Student: What sort of surface does the binder cover on this target, a sugar phosphotransferase from Companilactobacillus?

Tutor: A patch of short helices, strands and loops, where hydrophobic side chains lie among polar and charged ones. Every structure and verdict here is a model's prediction, not a laboratory measurement.

Student: The target sequence is: MGLFSRKKVDEFVAPANGKLIHLDKVSDPVFSQKLMGDGFAVAPSDGTIVAPIGGVIGTVFPTKHALMITSKHGLEIMLHLGIDTVELKGKPFEMFIKEGETVKTGQKLATMDLEQIKAAKKDSSIMTIITNSDAVKEMGTFEEKDVLAGDQALDVTIN

The starting design, a 65-residue minibinder, is: MVVPKEILEEFIELMKKLGLKETFEKYIDPETGTLPMSNLREFFRNTKVPKSKELARLLIRAKPH

Backbone model:
């Protein structure tokens, strides 16, 4: 007779090539104080954006600087492309997915034009935020490191 | 960029519940009655606000469309 584990784990990957950093390192206090939730960031070296976790695409913000994903275990994730990049009115961003679409972990979602963001003197950091904190049993740990899109970043245990 | 008016009203109500209404209102532009996003960030930089689901939802909705 075997007892099956009931542990639910969502395994997040880096949404972009770059440097995986702790969320408290970003300059905007709404993100760094985790006011919208805990998560992680990538300081990108390349503008190709992949799904940090598989699930169903929710809201894609009109300016395309952020989007929502619901994971299979019910985490609500905000993928936020840069800081203050809403002010660029969608110019740096192209989306390849729509609200309601199911995506796999590591599936290409978007591009962000790092040169346009740099020219506007804005931070290109990409935040992956779990916005329904009550669903989180345990946030995993990670070391800050160089990553490629799709590399393991963070494991989250769900209640 | 400014916080949408309906979201600003919800922020004021949340801050009232937290005893932070007077502090929060100092960041609203008195001539326009609007809250620039830069002022909202400065408020959070200067004021410790308890985390909550209500706060998180308002911050997500505060991003301009």
């Amino acid at each position: 007779m075997g007892l099956f584990s009931r542990k639910k784990v969502d395994e997040f990957v880096a949404p972009a090539n770059g440097k995986l950093i702790h969320l408290d390192k970003v300059s905007d206090p709404v993100f760094s104080q985790k006011l919208m939730g805990d998560g992680f960031a990538v300081a990108p070296s390349d503008g190709t954006i992949v799904a940090p976790i598989g699930g169903v695409i929710g809201t894609v913000f009109p300016t395309k600087h952020a989007l929502m994903i619901t994971s299979k275990h019910g985490l609500e994730i905000m993928l936020h492309l840069g800081i203050d990049t809403v002010e660029l009115k969608g110019k740096p961003f192209e989306m390849f997915i729509k609200e309601g679409e199911t995506v796999k972990t590591g599936q290409k979602l978007a591009t962000m034009d790092l040169e346009q963001i740099k020219a506007a003197k804005k931070d290109s950091s990409i935040m992956t935020i779990i916005t329904n904190s009550d669903a989180v049993k345990e946030m995993g740990t990670f070391e800050e490191k160089d990553v490629l899109a799709g590399d393991q970043a963070l494991d989250v245990t769900i209640n | 960029m400014v916080v949408p008016k309906e979201i600003l009203e919800e922020f004021i109500e949340l801050m009232k519940k937290l005893g932070l209404k007077e502090t929060f209102e100092k960041y609203i532009d008195p001539e326009t009655g609007t809250l620039p996003m830069s002022n909202l960030r400065e408020f959070f930089r200067n004021t410790k606000v308890p985390k909550s689901k209500e706060l998180a939802r308002l911050l997500i909705r505060a991003k301009p469309h």

What does the change K53Y do?

Tutor: It is predicted to be deleterious. The binder's Lys53, in helix 4, trades a positive charge for an aromatic ring. The model places neither the starting design nor this mutant on the target with confidence, so contacts cannot explain the drop.

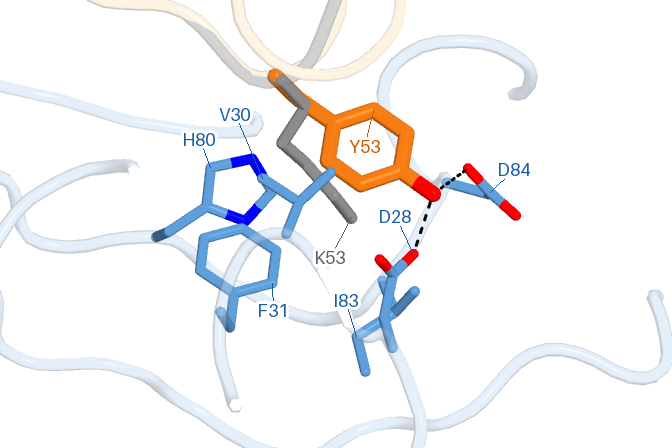
K53Y with the old binder laid onto the new pose, showing the old side chain in gray, the new in orange, and target residues including Asp28, Phe31 and Asp84 in blue. These views use one predicted model apiece and draw its polar contacts as dashes; the text follows the consensus of the predictions, so the two can differ.

Student: What about I60F, in the same helix?

Tutor: That mutant ranks lower than the start. Phenylalanine keeps the position hydrophobic and adds bulk, but the placement stays uncertain, so I cannot point to a clash.

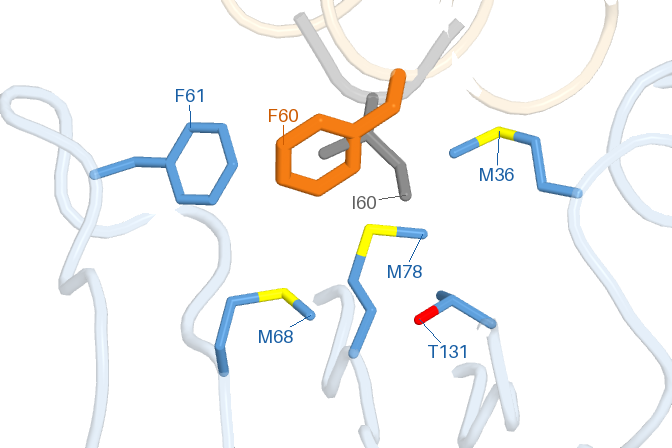
I60F with target residues Met36, Phe61, Met68 and Met78.

Student: And R41E?

Tutor: By the model, it is less likely to bind. This reverses a charge in the binder's helix 3, again with no reliable pose to interpret.

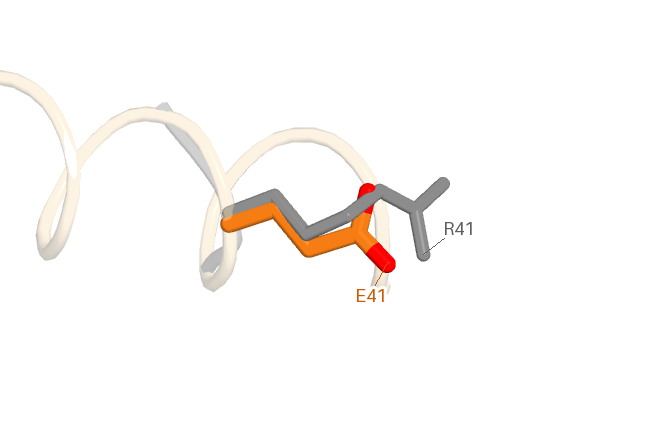
R41E with the old binder laid onto the new pose and no target residue close enough to draw.

Student: How does K51W fare?

Tutor: The prediction is that it is damaging. A large ring replaces a flexible lysine in a binder loop, yet the docking remains unsettled. The starting design is still the current lead.

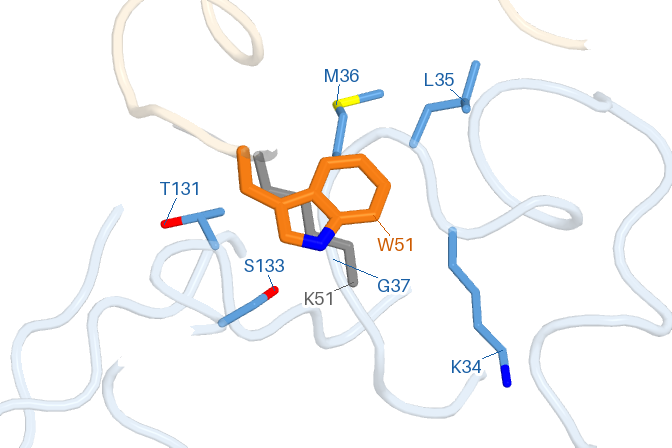
K51W with the old binder laid onto the new pose, near target residues Lys34, Leu35 and Met36.

Student: What happens with P64L?

Tutor: It is predicted to be strongly beneficial and becomes the current lead. A confident pose appears, with Leu64, at the end of the binder's helix 4, resting against the target's Phe61. Leucine offers a longer hydrophobic side chain and, unlike proline, a backbone NH for helical hydrogen bonding. Either could contribute.

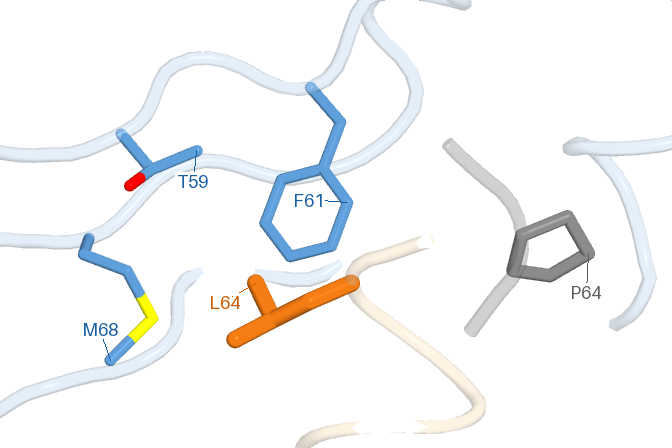
P64L with the old binder laid onto the new pose, near target residues Thr59, Phe61 and Met68.

Student: And L64V at that position?

Tutor: It is predicted to be neutral, so leucine stays. Valine also meets the target's Phe61, which suggests that a somewhat smaller hydrophobic side chain can serve here.

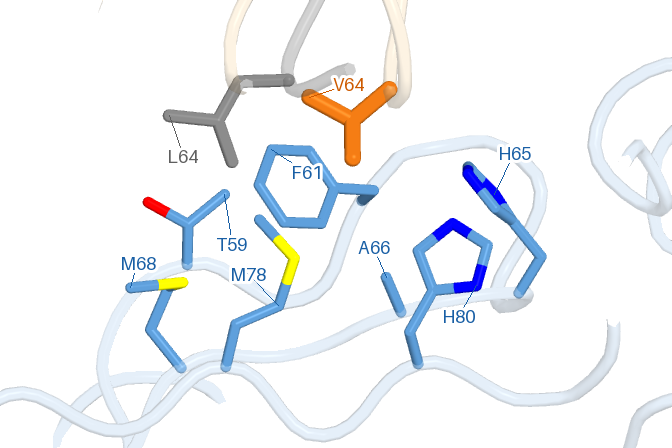
L64V with target residues including Phe61, Met68 and Met78.

Student: What does F44Y do?

Tutor: It ranks lower than the current lead. Phe44, in the binder's helix 3, lies against the target's Pro29, Val30 and Leu35 and makes a backbone hydrogen bond to Gln33. Tyrosine retains only the Leu35 contact. Its extra hydroxyl may fit poorly on this nonpolar patch and shift the ring.

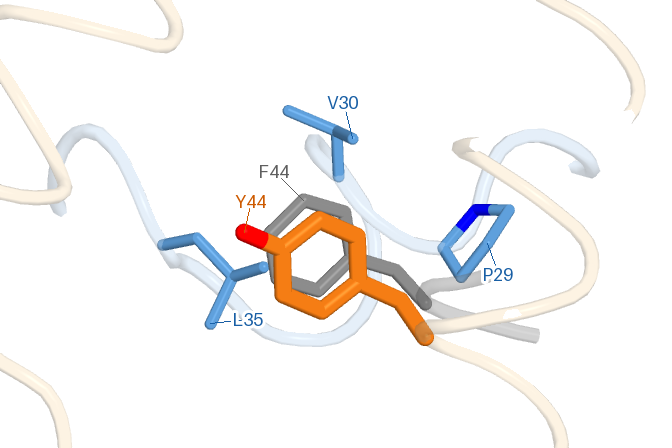
F44Y with target residues Pro29, Val30 and Leu35.

Student: How about L59M?

Tutor: The model finds it far less likely to bind. Leu59, in the binder's helix 4, nestles among the target's Val30, Leu35 and Met36, and with methionine there is no longer a dependable pose. Both are hydrophobic, so leucine's branched shape probably matters.

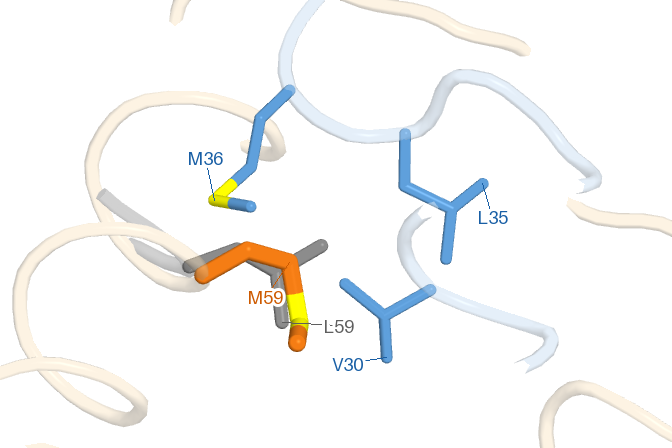
L59M with target residues Val30, Leu35 and Met36.

Student: What is the verdict on F44L?

Tutor: Deleterious, according to the prediction. Leucine keeps the target's Pro29 and Leu35 and the backbone bond to Gln33, but loses Val30. The binder's Lys63 picks up the target's Phe31, apparently without compensating. A phenyl ring seems to cover this patch better than the smaller leucine.

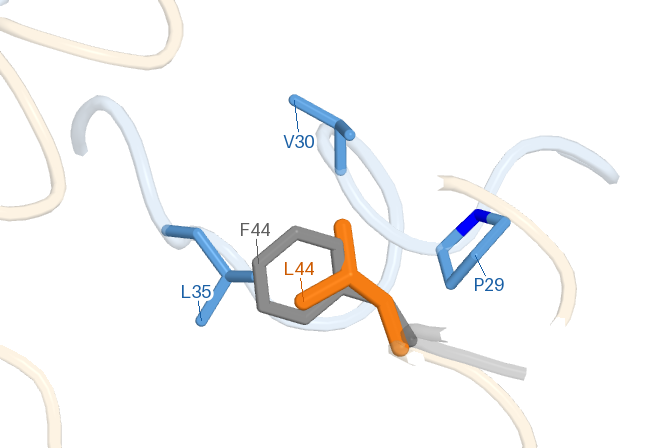
F44L with target residues Pro29, Val30 and Leu35.

Student: And L64E?

Tutor: This one ranks lower. Glutamate still touches the target's Phe61, while elsewhere the binder's Met1 loses contact with the target's Val86. A negative charge is probably a poorer partner for that aromatic surface than leucine or valine.

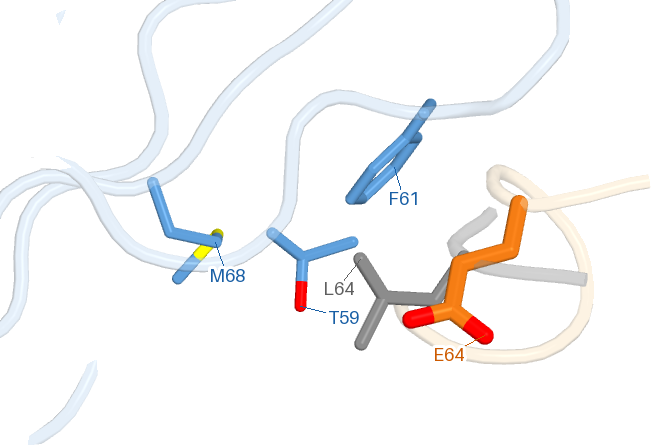
L64E with target residues Thr59, Phe61 and Met68.

Student: What comes of K48P?

Tutor: It is predicted to be advantageous, and joins Leu64 in the current lead. Neither lysine nor proline at this binder loop position touches the target consistently, so contacts do not explain the gain. Proline might stiffen the loop between helices 3 and 4, but that is conjecture.

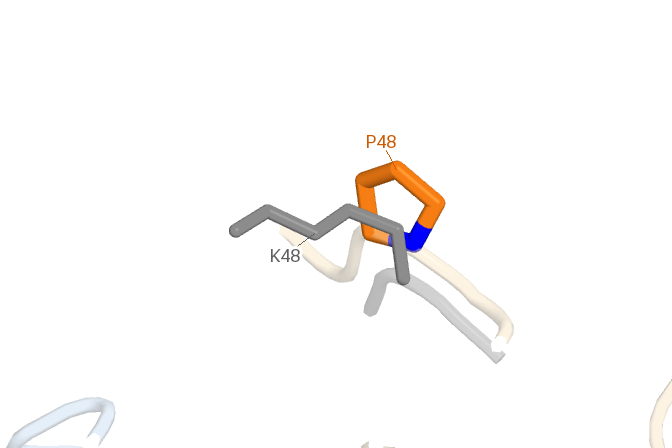
K48P, with no target residue close enough to draw.

Student: What if L64P now restores the original proline at 64?

Tutor: The mutant ranks far lower. Proline still meets the target's Phe61, but the binder's Lys63 loses the target's Val30, and a new salt bridge from the binder's Arg41 to the target's Asp28 does not rescue it. Touching Phe61 seems insufficient in itself. Proline may distort the helix end and displace its neighbor.

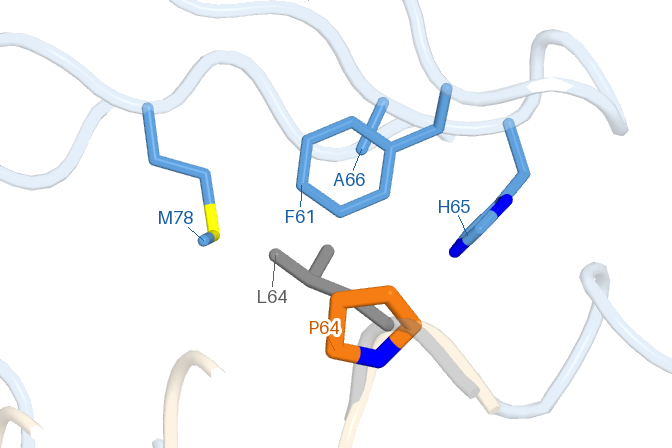
L64P with target residues Phe61, His65, Ala66 and Met78.

Student: How does K63Y compare?

Tutor: It is predicted to be highly beneficial and is carried into the current lead. Lys63, in the binder's helix 4, forms a salt bridge with the target's Asp28 and leans on Val30 and Met36. Tyrosine keeps those hydrophobic contacts, both packs against and hydrogen-bonds to Asp28, and adds Phe31 and a backbone hydrogen bond to His65. Its ring and polar tip appear to suit both sides of this site's chemistry.

Elsewhere, the binder's Arg41, Phe44 and Leu55 gain contact with the target's Asp84, Val30 and Leu35, respectively, as though the interface settles more closely.

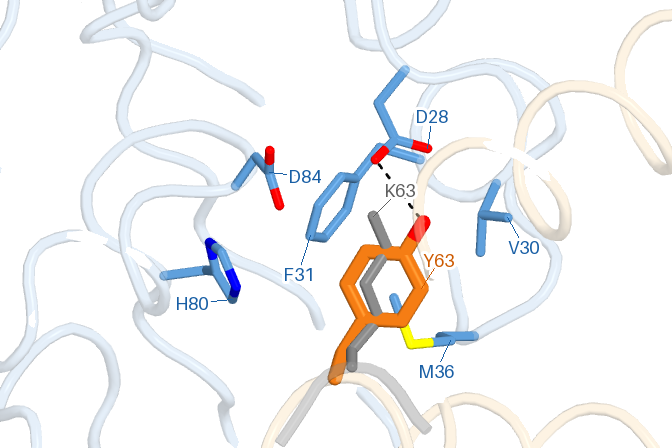
K63Y with target residues including Asp28, Val30, Phe31 and Met36.

Student: Then what does Y63M do?

Tutor: The model rates it far less likely to bind. Methionine holds on to the target's Phe31 and Met36 but gives up Asp28, Val30 and the bond to His65. The binder's Arg41 and Phe44 also lose the target's Asp84 and Val30. Hydrophobicity alone seems unable to replace tyrosine.

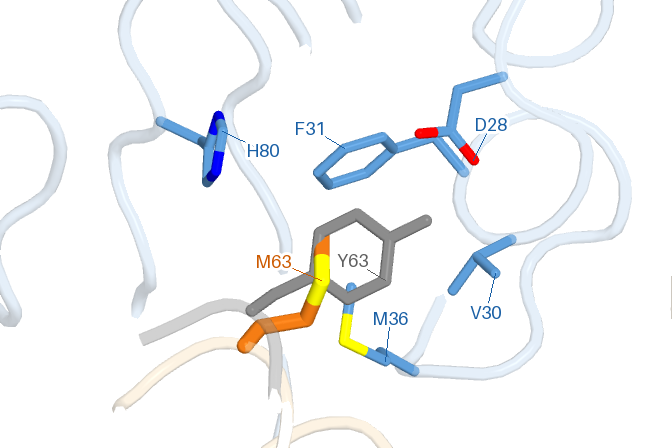
Y63M with target residues Asp28, Val30, Phe31 and Met36.

Student: And Y63S?

Tutor: Severely damaging, in the prediction. Serine only grazes the target's Met36, His65 and His80, and the same Arg41 and Phe44 contacts disappear from the binder. It has a hydroxyl, but is presumably too short to reach the target's Asp28 or fill the ring's space.

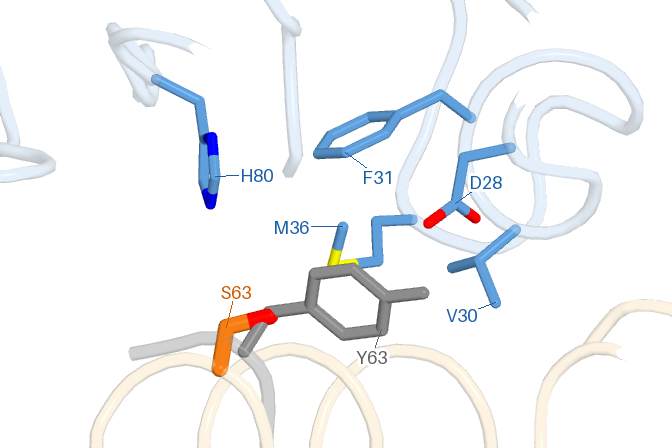
Y63S with target residues Asp28, Phe31, Met36 and His80.

Student: What about F44D?

Tutor: It ranks much lower. In the current lead, Phe44 covers the target's Val30 and Leu35 and keeps its backbone bond to Gln33. With aspartate, the model cannot settle on a pose. Removing the ring and putting a charge against a hydrophobic patch is likely costly on both counts.

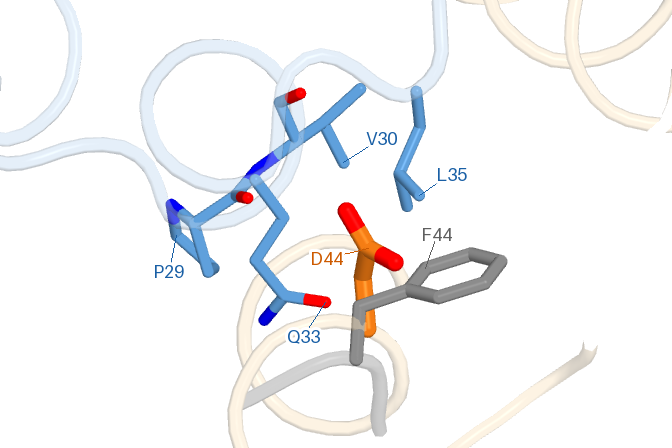
F44D laid onto the earlier design's pose, with target residues Pro29, Val30, Gln33 and Leu35.

Student: How does Y63R turn out?

Tutor: It is predicted to be strongly deleterious. Arginine forms a salt bridge with the target's Asp28 and touches Phe31 and Met36, but loses Val30 and the His65 bond. The binder's Arg41 also lets go of the target's Asp84, and Leu64 of the target's Met78. As with lysine, pairing charges seems worth less here than tyrosine's fit.

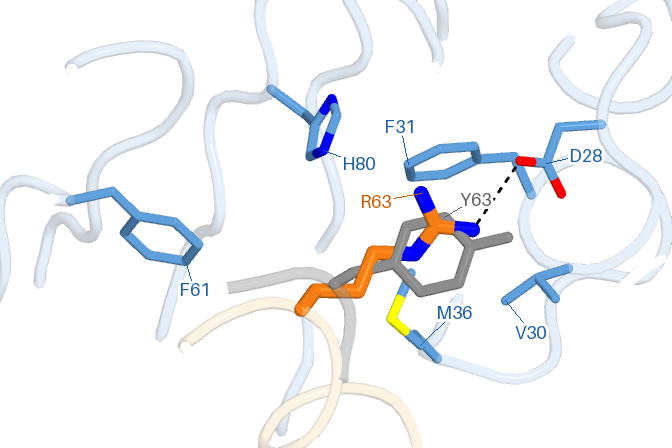
Y63R with target residues including Asp28, Val30, Phe31 and Met36.

Student: And L59I?

Tutor: By the model, that mutant is much less likely to bind. Isoleucine keeps the target's Leu35 and Met36 but misses Val30. The binder's Arg41, Leu55 and Tyr63 also lose packing against the target's Asp84, Leu35 and Asp28, respectively. Isoleucine is leucine's size but branches nearer the backbone, so this result, like the methionine one, points to shape.

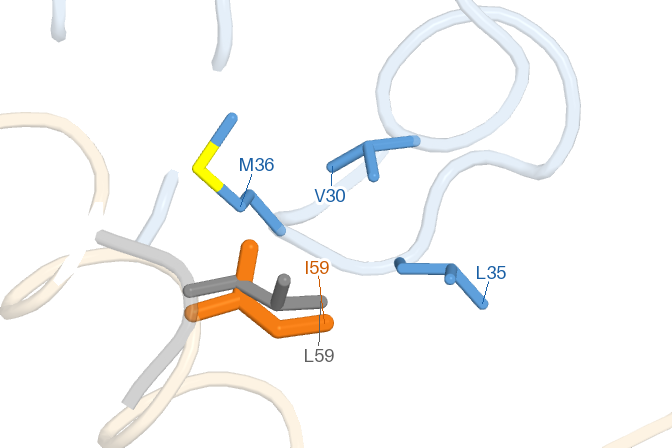
L59I with target residues Val30, Leu35 and Met36.

Student: Which design comes out best overall?

Tutor: The one carrying P64L, K48P and K63Y. It ranks far above the start, with a confidently predicted interface.

Its sequence is: MVVPKEILEEFIELMKKLGLKETFEKYIDPETGTLPMSNLREFFRNTPVPKSKELARLLIRAYLH

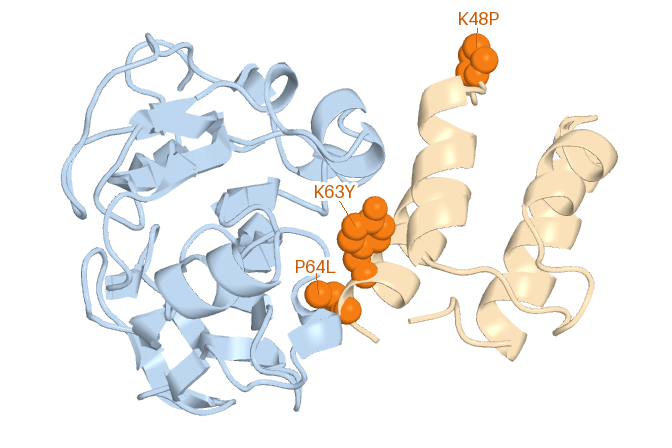
The whole final complex, with the target in pale blue, the binder in pale orange, and side chains that differ from the start as orange spheres.

Student: So what does this target want from a binder?

Tutor: The predictions favor a closely fitted hydrophobic core. On the target's Val30, Leu35 and Met36 patch, they prefer phenylalanine at binder position 44 and leucine at 59, with Leu55 alongside. At 63 they favor tyrosine, which packs on the target's Val30, Phe31 and Met36 while hydrogen-bonding to Asp28. Position 64 takes leucine or valine against the target's Phe61, and the neighboring binder residue Ile60 meets the target's Met36, Met78 and Thr131. Proline is favored at binder position 48, away from the contacts.

Around that core, the binder's Arg41 and Lys53 form salt bridges with the target's Asp84 and Asp134. The binder's Arg45 hydrogen-bonds to the target's Ser27 backbone, Lys51 rests on the target's Lys34, and Met1 on the target's Val86 and Glu87. Evidence for these and Ile60 is thinner, since they are either untested or changed only in designs with uncertain poses.

The predictions argue against proline at 64, acidic side chains at 44 or 64, and replacing Tyr63 with something merely hydrophobic, small or positively charged. Even conservative swaps at 44 and 59 rank lower, so the model appears to reward the shape of a side chain as well as its chemistry.